User: What chemical problem does this site on a bacterial DUF1249 domain-containing protein pose for an antibody Fv?

Target: MPHRFDISRIIALLKKNPLTSKVEILTLDEIERRGFYKLRCTLISSKYKLDIKYIKTENDFLYSYQLYANRDVARWDNEPHYPNLRNYPHHYHYKENVSASEFSGEPIEDIKKVFSLVSEIIDSI

Starting design: VH: EVQLVESGGGLVQPGGSLRLSCAASGFILRKYLIHWVRKAPGKGLEWVARILPLVNNTRYADSVKGRFTISADTSKNTAYLQMNSLRAEDTAVYYCSRGNSPTDDVFFYWGQGTLVTVSS VL: DIQMTQSPSSLSASVGDRVTITCRASQDIYDELAWYQEKPGKAPKLLIYSADKLQSGVPSRFSGSRSGTDFTLTISSLQPEDFATYYCQQDLSNPVTFGQGTKVEIK

This is the structural model for those sequences.
Amino acid sequence: MPHRFDISRIIALLKKNPLTSKVEILTLDEIERRGFYKLRCTLISSKYKLDIKYIKTENDFLYSYQLYANRDVARWDNEPHYPNLRNYPHHYHYKENVSASEFSGEPIEDIKKVFSLVSEIIDSI
Amino acid sequence: EVQLVESGGGLVQPGGSLRLSCAASGFILRKYLIHWVRKAPGKGLEWVARILPLVNNTRYADSVKGRFTISADTSKNTAYLQMNSLRAEDTAVYYCSRGNSPTDDVFFYWGQGTLVTVSS
Amino acid sequence: DIQMTQSPSSLSASVGDRVTITCRASQDIYDELAWYQEKPGKAPKLLIYSADKLQSGVPSRFSGSRSGTDFTLTISSLQPEDFATYYCQQDLSNPVTFGQGTKVEIK
Repeated sequence: MPHRFDISRIIALLKKNPLTSKVEILTLDEIERRGFYKLRCTLISSKYKLDIKYIKTENDFLYSYQLYANRDVARWDNEPHYPNLRNYPHHYHYKENVSASEFSGEPIEDIKKVFSLVSEIIDSI
Repeated sequence: EVQLVESGGGLVQPGGSLRLSCAASGFILRKYLIHWVRKAPGKGLEWVARILPLVNNTRYADSVKGRFTISADTSKNTAYLQMNSLRAEDTAVYYCSRGNSPTDDVFFYWGQGTLVTVSS
Repeated sequence: DIQMTQSPSSLSASVGDRVTITCRASQDIYDELAWYQEKPGKAPKLLIYSADKLQSGVPSRFSGSRSGTDFTLTISSLQPEDFATYYCQQDLSNPVTFGQGTKVEIK
């Protein structure tokens, strides 16, 4: 569970990033301590999009950062499917592989890491 | 060691033009957000413009929009600030700067600055 | 645009004094604030980032803190080399903006 969850701050961070051309709010449902959030960042100079999903419940926080175009390219999430990876449950899907990620689960910190990694992926293509 | 070296400052008449250069070493400029920040005599710091060369994304302060153009030549690892229609209030030391991460807007690295004087 | 209001505009203090400079944001900027030191004839130098994180190589007598939209730079024991102008800067949203500066003069 992140110590600070503020969807307005997250949206501001996405809009400020020089890789983002457009930010869309697809879903924003908040009821008391529960929330479901889905955002889409269209990236500059590519057909790539970054879909961002958060699910907040009383006891759990799930995130997904999905980079894609016609096909999926990369994903960072914390679904608890890979207990043997370092820094479980955080993990990374890229080129049909699953590996450890250094994410903390704090959205502001992790979004900065995502955009750094996205920048490298776009540069290599 | 990250280094930024500004050049191209000088004396110019109002309405004139000048091109500043920011030569980068110790990192690949194309991957980093590069900023120009200026300090006018007797005034504070003012952010002027930024570019992310990787995607050619630029932004400008309102005070310079339409008059200044930021660009980069990634083959020379150099950023530029083309300044047109210069005014007396553009007189300043101009710094190029970079953050700690590729898309950072906090200024961790600074060049030595180059002086631009706009006067009759 | 987010306005940063810095105070005082100048101050005089003696070596060894505790110096406090404040900066107020016109809206919530969370911890997205940096402090810089500028000395005559030299490029600005980053002191503090993320409101309270000390940059590498900066003396530990410098510290930053936040209370809501009010931010404070503290020099716990002023040294002769701390004569300079200090600026805050927000980096929450574009355009990034600076406070007007605080000139610290040593008596």

Reply: The site mixes a loop carrying nonpolar side chains with helices carrying both positive and negative charges, so a binder has to match shape and charge together. Every structure and effect described here is predicted, and no binding has been measured. Numbering runs sequentially along each chain, without an antibody scheme. Binder residues are marked heavy or light, and all others are the target's.

User: Heavy Leu33 rests on Pro18, and heavy Val55 on Leu19 and Ile44. What does heavy L33W/V55S do?

Reply: It ranks far lower than the start, with no reliable placement on the target. Tryptophan may crowd Pro18, or serine may give up useful nonpolar contact, but this design cannot separate the two.

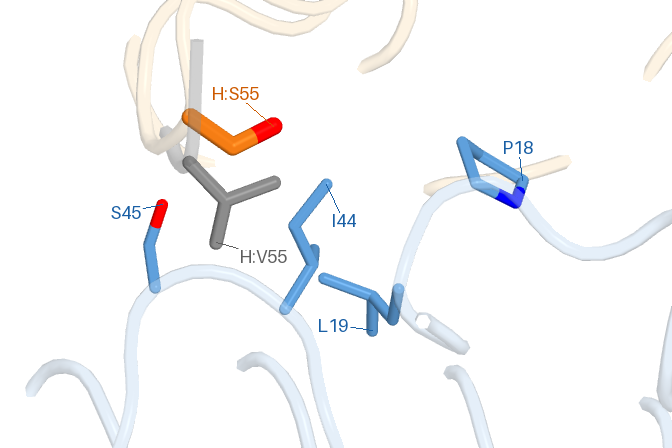
Heavy V55S near target Pro18, Leu19 and Ile44, with the old side chain gray, the new one orange and target residues blue. Here and below, any dashes link polar atoms that lie close in one sampled model; some don't hold up in repeat predictions, and the text doesn't count them.

User: Heavy Arg50 hydrogen-bonds to the Lys16 backbone, and light Asp91 bonds to Lys16 through backbone. What about heavy R50N with light D91T?

Reply: The ranking is essentially unchanged, so the start remains the current lead. Heavy Asn50 loses contact, but light Thr91 keeps the backbone bond and heavy Arg59 now reaches the Lys16 backbone, perhaps compensating.

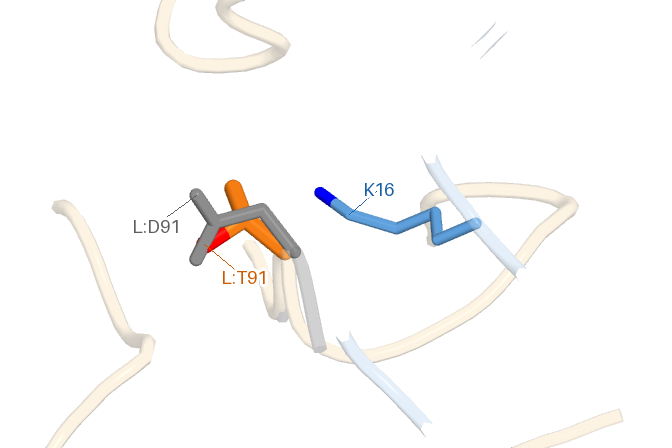
Light D91T beside target Lys16.

User: Heavy Leu52 lies against Pro18 and Leu19. How does heavy L52R fare?

Reply: It is predicted to bind much worse, and no dependable pose emerges. A long, charged side chain probably suits this nonpolar patch poorly.

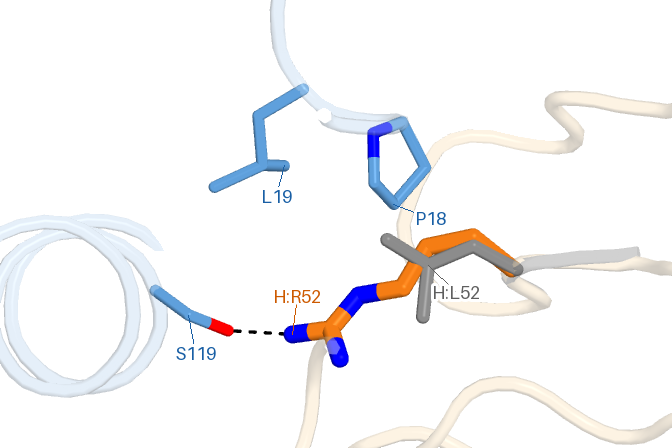
Heavy L52R near target Pro18, Leu19 and Ser119.

User: Heavy Arg30 forms a salt bridge with Asp123, while heavy Pro102 grazes Ser116. And heavy R30N/P102E?

Reply: It ranks about level and is not kept. Heavy Asn30 hydrogen-bonds to Asp123, and heavy Lys31 settles against that residue too. Heavy Glu102 bonds to Ser116 but sits near the like-charged Glu120, so gains and costs may cancel.

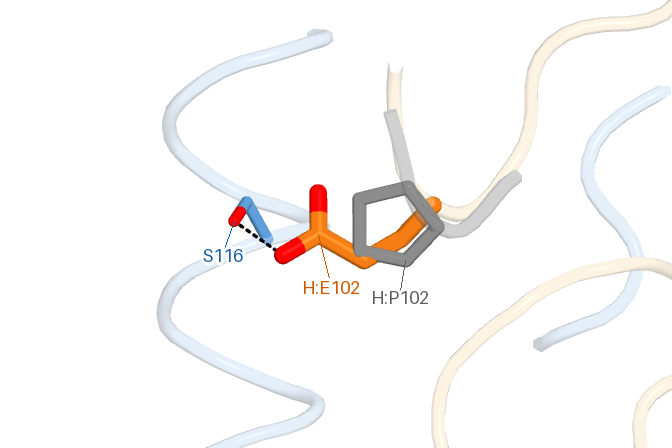
Heavy P102E beside target Ser116.

User: Heavy Lys31 only brushes Asp123, and light Leu92 brushes Ala12 and Lys16. What comes of heavy K31N with light L92F?

Reply: The pair ranks higher and becomes the current lead. Heavy Asn31 makes a backbone hydrogen bond with Ser119 and rests on Asp123, while light Phe92 covers Ala12. Heavy Thr103 gains contact with Asn17 and Leu19, and heavy Pro102 with Ser116, though heavy Arg50 loses its bond. A closer fit may explain the gain, but neither mutation can claim it alone.

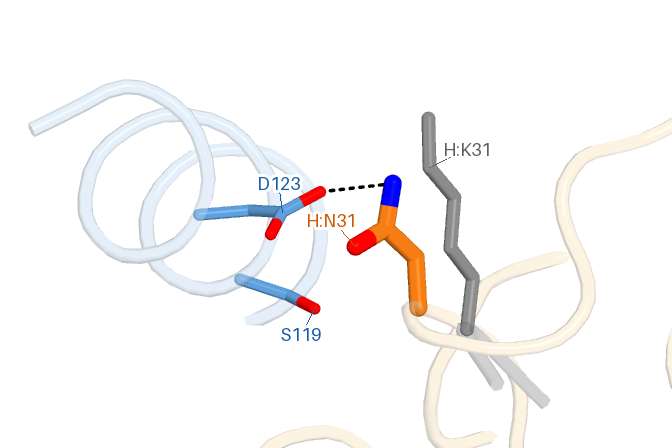
Heavy K31N near target Ser119 and Asp123.

User: Heavy Thr103 now hydrogen-bonds to Asn17 and contacts Pro18 and Leu19. What does heavy T103H do?

Reply: It is expected to help and is carried forward. Histidine keeps those contacts, adds a hydrogen bond to Ser119 and reaches Phe115. Its polar ring seems to span loop and helix as threonine cannot. Elsewhere, the Lys16 salt bridge passes from heavy Asp105 to light Asp91, heavy Arg50 regains its bond, and heavy Asn31 loosens its hold.

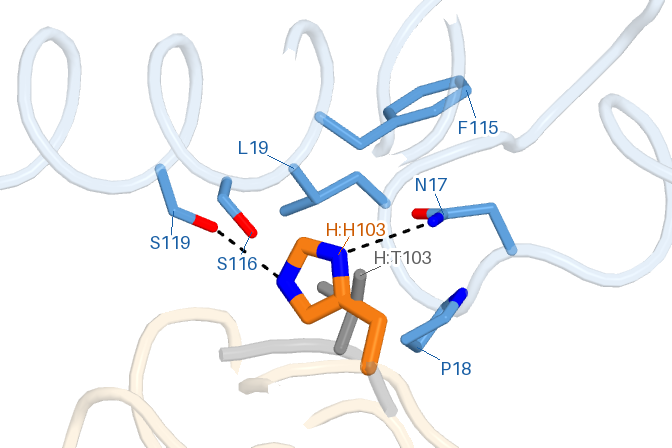
Heavy T103H among target Asn17, Pro18, Leu19, Phe115 and Ser119.

User: Heavy Arg50 and light Asp91 hold Lys16, heavy Leu52 covers Pro18 and Leu19, and heavy Asn57 bonds to the Pro18 backbone. What about heavy R50L/L52K/N57S with light D91S?

Reply: This ranks far below the current lead. The pose shifts, with heavy Lys52 bonding to the backbone of Lys15, Asn17 and Thr20. Heavy Leu50 and Ser57 make no lasting contact, light Ser91 keeps only the backbone bond, and heavy Arg30 and Leu54 leave Asp123. The new bonds apparently cannot repay those losses.

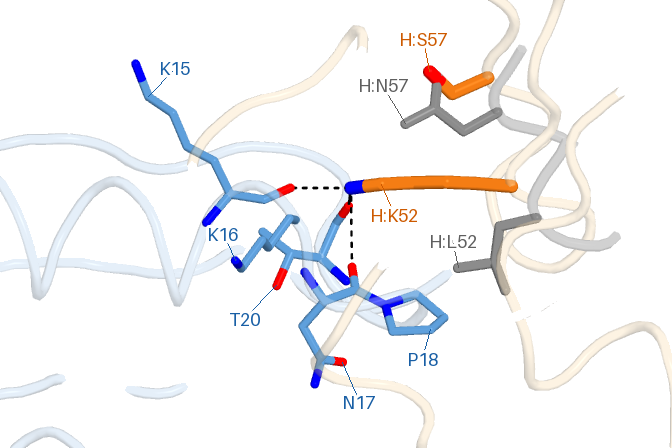
Heavy L52K/N57S in an overlay with target Lys15, Asn17, Pro18 and Thr20.

User: Light Tyr30 hydrogen-bonds to Asp6 and lies against it and Arg9. What if light Y30R joins heavy R50F, which replaces the arginine bonded to Lys16?

Reply: The pair is expected to hurt badly, and the Fv finds no convincing position. An arginine beside Arg9 could be repelled, although the phenylalanine may also contribute.

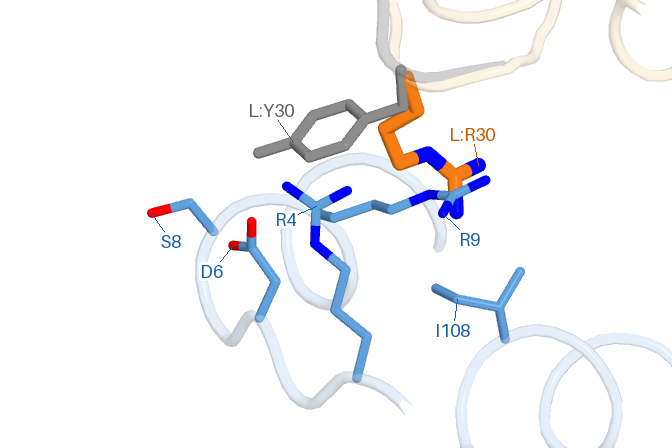
Light Y30R in an overlay with target Arg4, Asp6 and Arg9.

User: Heavy Leu33 touches Pro18, heavy Arg50 bonds to Lys16, heavy Asp105 skims it, and light Asp31 pairs with Arg9. How does heavy L33F/R50K/D105L with light D31N do?

Reply: It ranks much lower. Heavy Phe33 still meets Pro18 and heavy Leu105 still skims Lys16, but heavy Lys50 loses contact. Light Asn31 keeps only a hydrogen bond to Arg9, and light Asp91 loses its salt bridge. Packing on Asn17 and Leu19 also thins, so the cost may be spread widely.

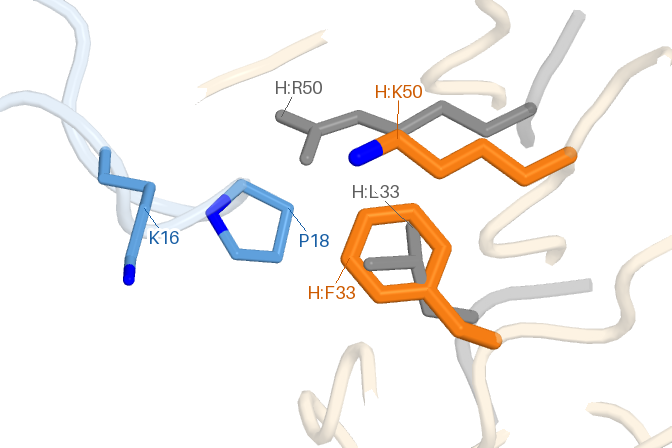
Heavy L33F/R50K near target Lys16 and Pro18.

User: Heavy Leu33 sits on Pro18, heavy Pro102 on Ser116, light Tyr30 on Asp6 and Arg9, and light Phe92 on Ala12. And heavy L33H/P102Y with light Y30L/F92Y?

Reply: Predicted binding is much worse, with no trustworthy pose. Crowding by the new heavy-chain rings or loss of the bond to Asp6 is plausible, but the cause is unresolved.

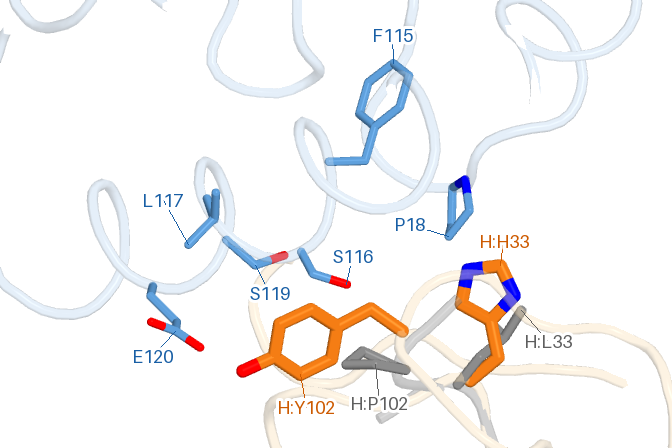
Heavy L33H/P102Y in an overlay with target Pro18, Phe115 and Ser116.

User: Light Glu32 forms a salt bridge with Arg9. What does light E32K do?

Reply: This mutation alone ranks far lower and leaves the placement uncertain. It puts a positive charge near Arg9 and Lys16, probably turning attraction into repulsion.

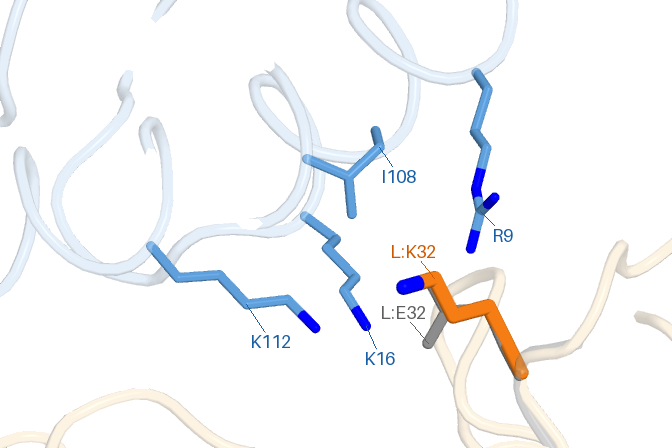
Light E32K in an overlay with target Arg9, Lys16 and Lys112.

User: Heavy Leu33 meets Pro18, heavy Arg50 and light Asp91 bond to Lys16, and light Asp31 pairs with Arg9. What about heavy L33Y/R50Y with light D31W/D91Y?

Reply: The set is expected to hurt greatly, and no credible complex forms. It adds considerable bulk while removing acids that face positive charges, and either could matter.

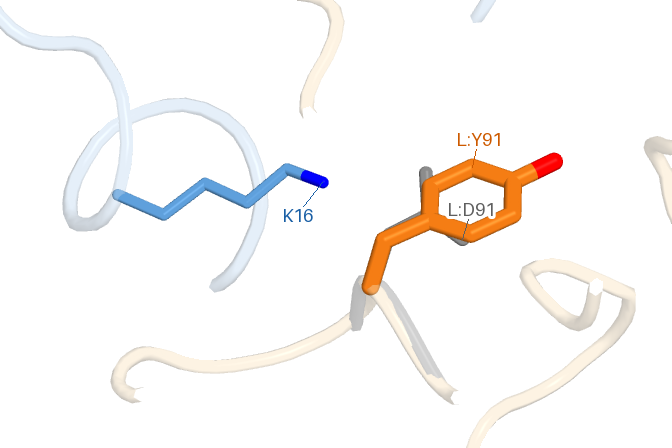
Light D91Y in an overlay with target Lys16.

User: Heavy Leu52 and Val55 cover Pro18, Leu19 and Ile44 between them, heavy Pro102 meets Ser116, and light Tyr30 meets Asp6 and Arg9. How does heavy L52R/V55F/P102Q with light Y30R fare?

Reply: It ranks far lower, and the Fv lands elsewhere. Heavy Phe55 lies on Arg34, Gly35 and Phe36, heavy Gln102 on Ile55, Leu62 and Glu79, and light Arg30 on Tyr68. Heavy Arg52 hardly touches the target. Since heavy L52R was disruptive alone, it may be enough to dislodge the original pose.

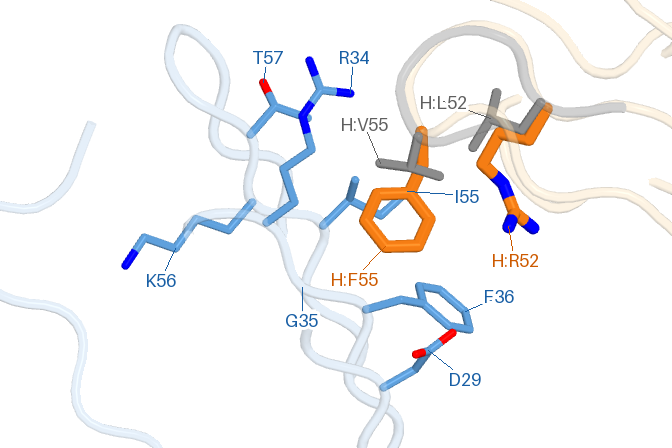
Heavy L52R/V55F in an overlay with target Arg34, Gly35, Phe36 and Ile55.

User: Heavy Asn31 grazes Asp123, heavy Pro53 has no steady contact, heavy Asp105 skims Lys16, and light Phe92 covers Ala12. What about heavy N31K/P53K/D105A with light F92Y?

Reply: It is predicted to bind better and becomes the current lead. The restored heavy Lys31 now forms a salt bridge with Asp123, and light Tyr92 stays on Ala12. Heavy Lys53 and Ala105 make no steady contact, while the heavy Arg50 bond and light Asp91 salt bridge disappear. The new charge pair may help, but no mutation is isolated.

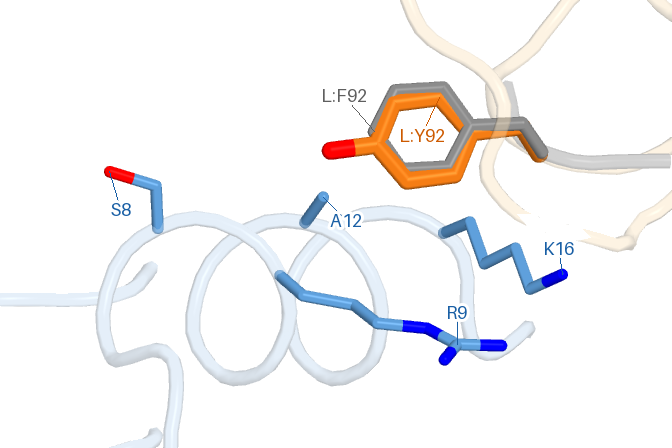
Light F92Y near target Arg9, Ala12 and Lys16.

User: Heavy Arg50 now brushes Lys16 and Pro18, heavy Leu54 rests on Ser119 and Asp123, light Asp31 pairs with Arg9, and light Tyr92 covers Ala12. And heavy R50Y/L54W with light D31N/Y92F?

Reply: There is little change in rank, so the current lead stays. Heavy Tyr50 and light Phe92 touch what their predecessors did, and heavy Trp54 extends to Leu19 and Ile122. Light Asn31 trades the salt bridge for a hydrogen bond, and heavy His103 loses its Ser119 bond, possibly offsetting the added packing.

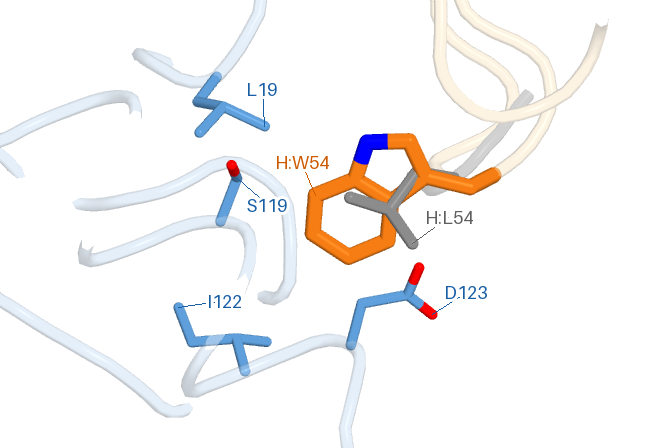
Heavy L54W among target Leu19, Ser119, Ile122 and Asp123.

User: Heavy His103 bonds to Asn17 and Ser119 and contacts Pro18, Leu19 and Phe115. What does heavy H103T do in this setting?

Reply: It ranks much lower. Threonine retains Asn17 and Pro18 but loses Leu19, Phe115 and Ser119, supporting the idea that the ring's reach matters.

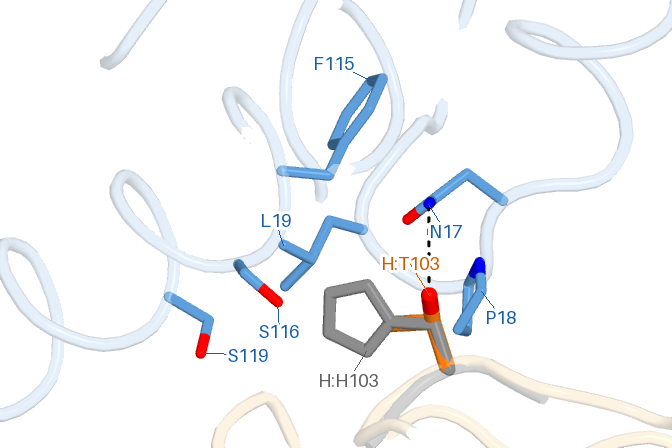
Heavy H103T among target Asn17, Pro18, Leu19, Phe115 and Ser119.

User: Light Tyr92 lies on Ala12, and light Ser93 has no lasting contact. How does light Y92L/S93D do?

Reply: It is predicted to bind worse and is set aside. Both new residues merely graze Lys16. Light Glu32 gains a salt bridge with Lys112, but light Arg66 approaches the like-charged Arg4. Losing the ring on Ala12 may contribute, although the aspartate could too.

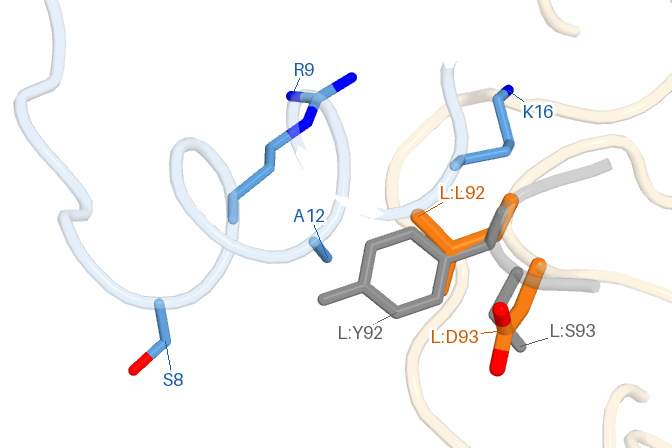
Light Y92L/S93D near target Ala12 and Lys16.

User: Which design is best overall?

Reply: The one carrying heavy P53K/T103H/D105A and light L92Y relative to the start. It ranks far higher than the start, and its predicted interface is confident.

Final design: VH: EVQLVESGGGLVQPGGSLRLSCAASGFILRKYLIHWVRKAPGKGLEWVARILKLVNNTRYADSVKGRFTISADTSKNTAYLQMNSLRAEDTAVYYCSRGNSPHDAVFFYWGQGTLVTVSS VL: DIQMTQSPSSLSASVGDRVTITCRASQDIYDELAWYQEKPGKAPKLLIYSADKLQSGVPSRFSGSRSGTDFTLTISSLQPEDFATYYCQQDYSNPVTFGQGTKVEIK

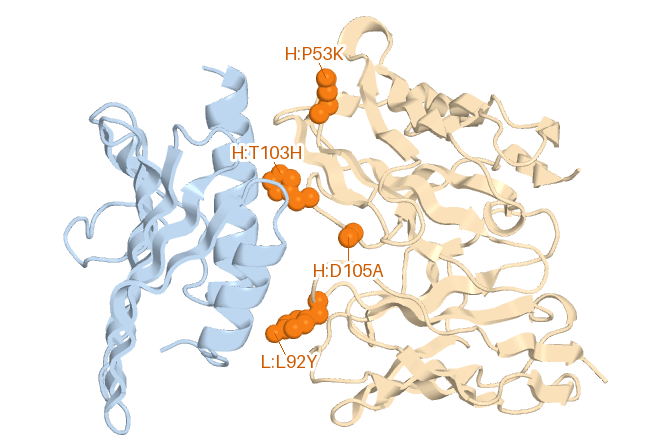
The whole final complex, with the target pale blue, the binder pale orange and side chains that differ from the start as orange spheres.

User: What does this target want from a binder?

Reply: The predictions favor histidine at heavy 103, linking the Asn17 loop to Phe115 and Ser119. Around it, they favor modest nonpolar side chains at heavy 33, 52 and 55, over Pro18, Leu19 and Ile44. Heavy 54 seems to accept leucine or tryptophan, and heavy 50 appears less critical.

Charges are best matched at each end, with an acid at light 32 facing Arg9 and Lys16, and basic residues at heavy 30 and 31 facing Asp123, though the latter evidence is weaker. Light Asp31 also pairs with Arg9, and light 91 holds Lys16 through backbone. Aromatic rings seem to suit light 30, by Asp6 and Arg9, and light 92, over Ala12.

The predictions most clearly disfavor arginine at heavy 52, lysine at light 32 and a return to threonine at heavy 103. Rings at heavy 33 and replacements of light Tyr30 also merit caution, though they appear only alongside other mutations.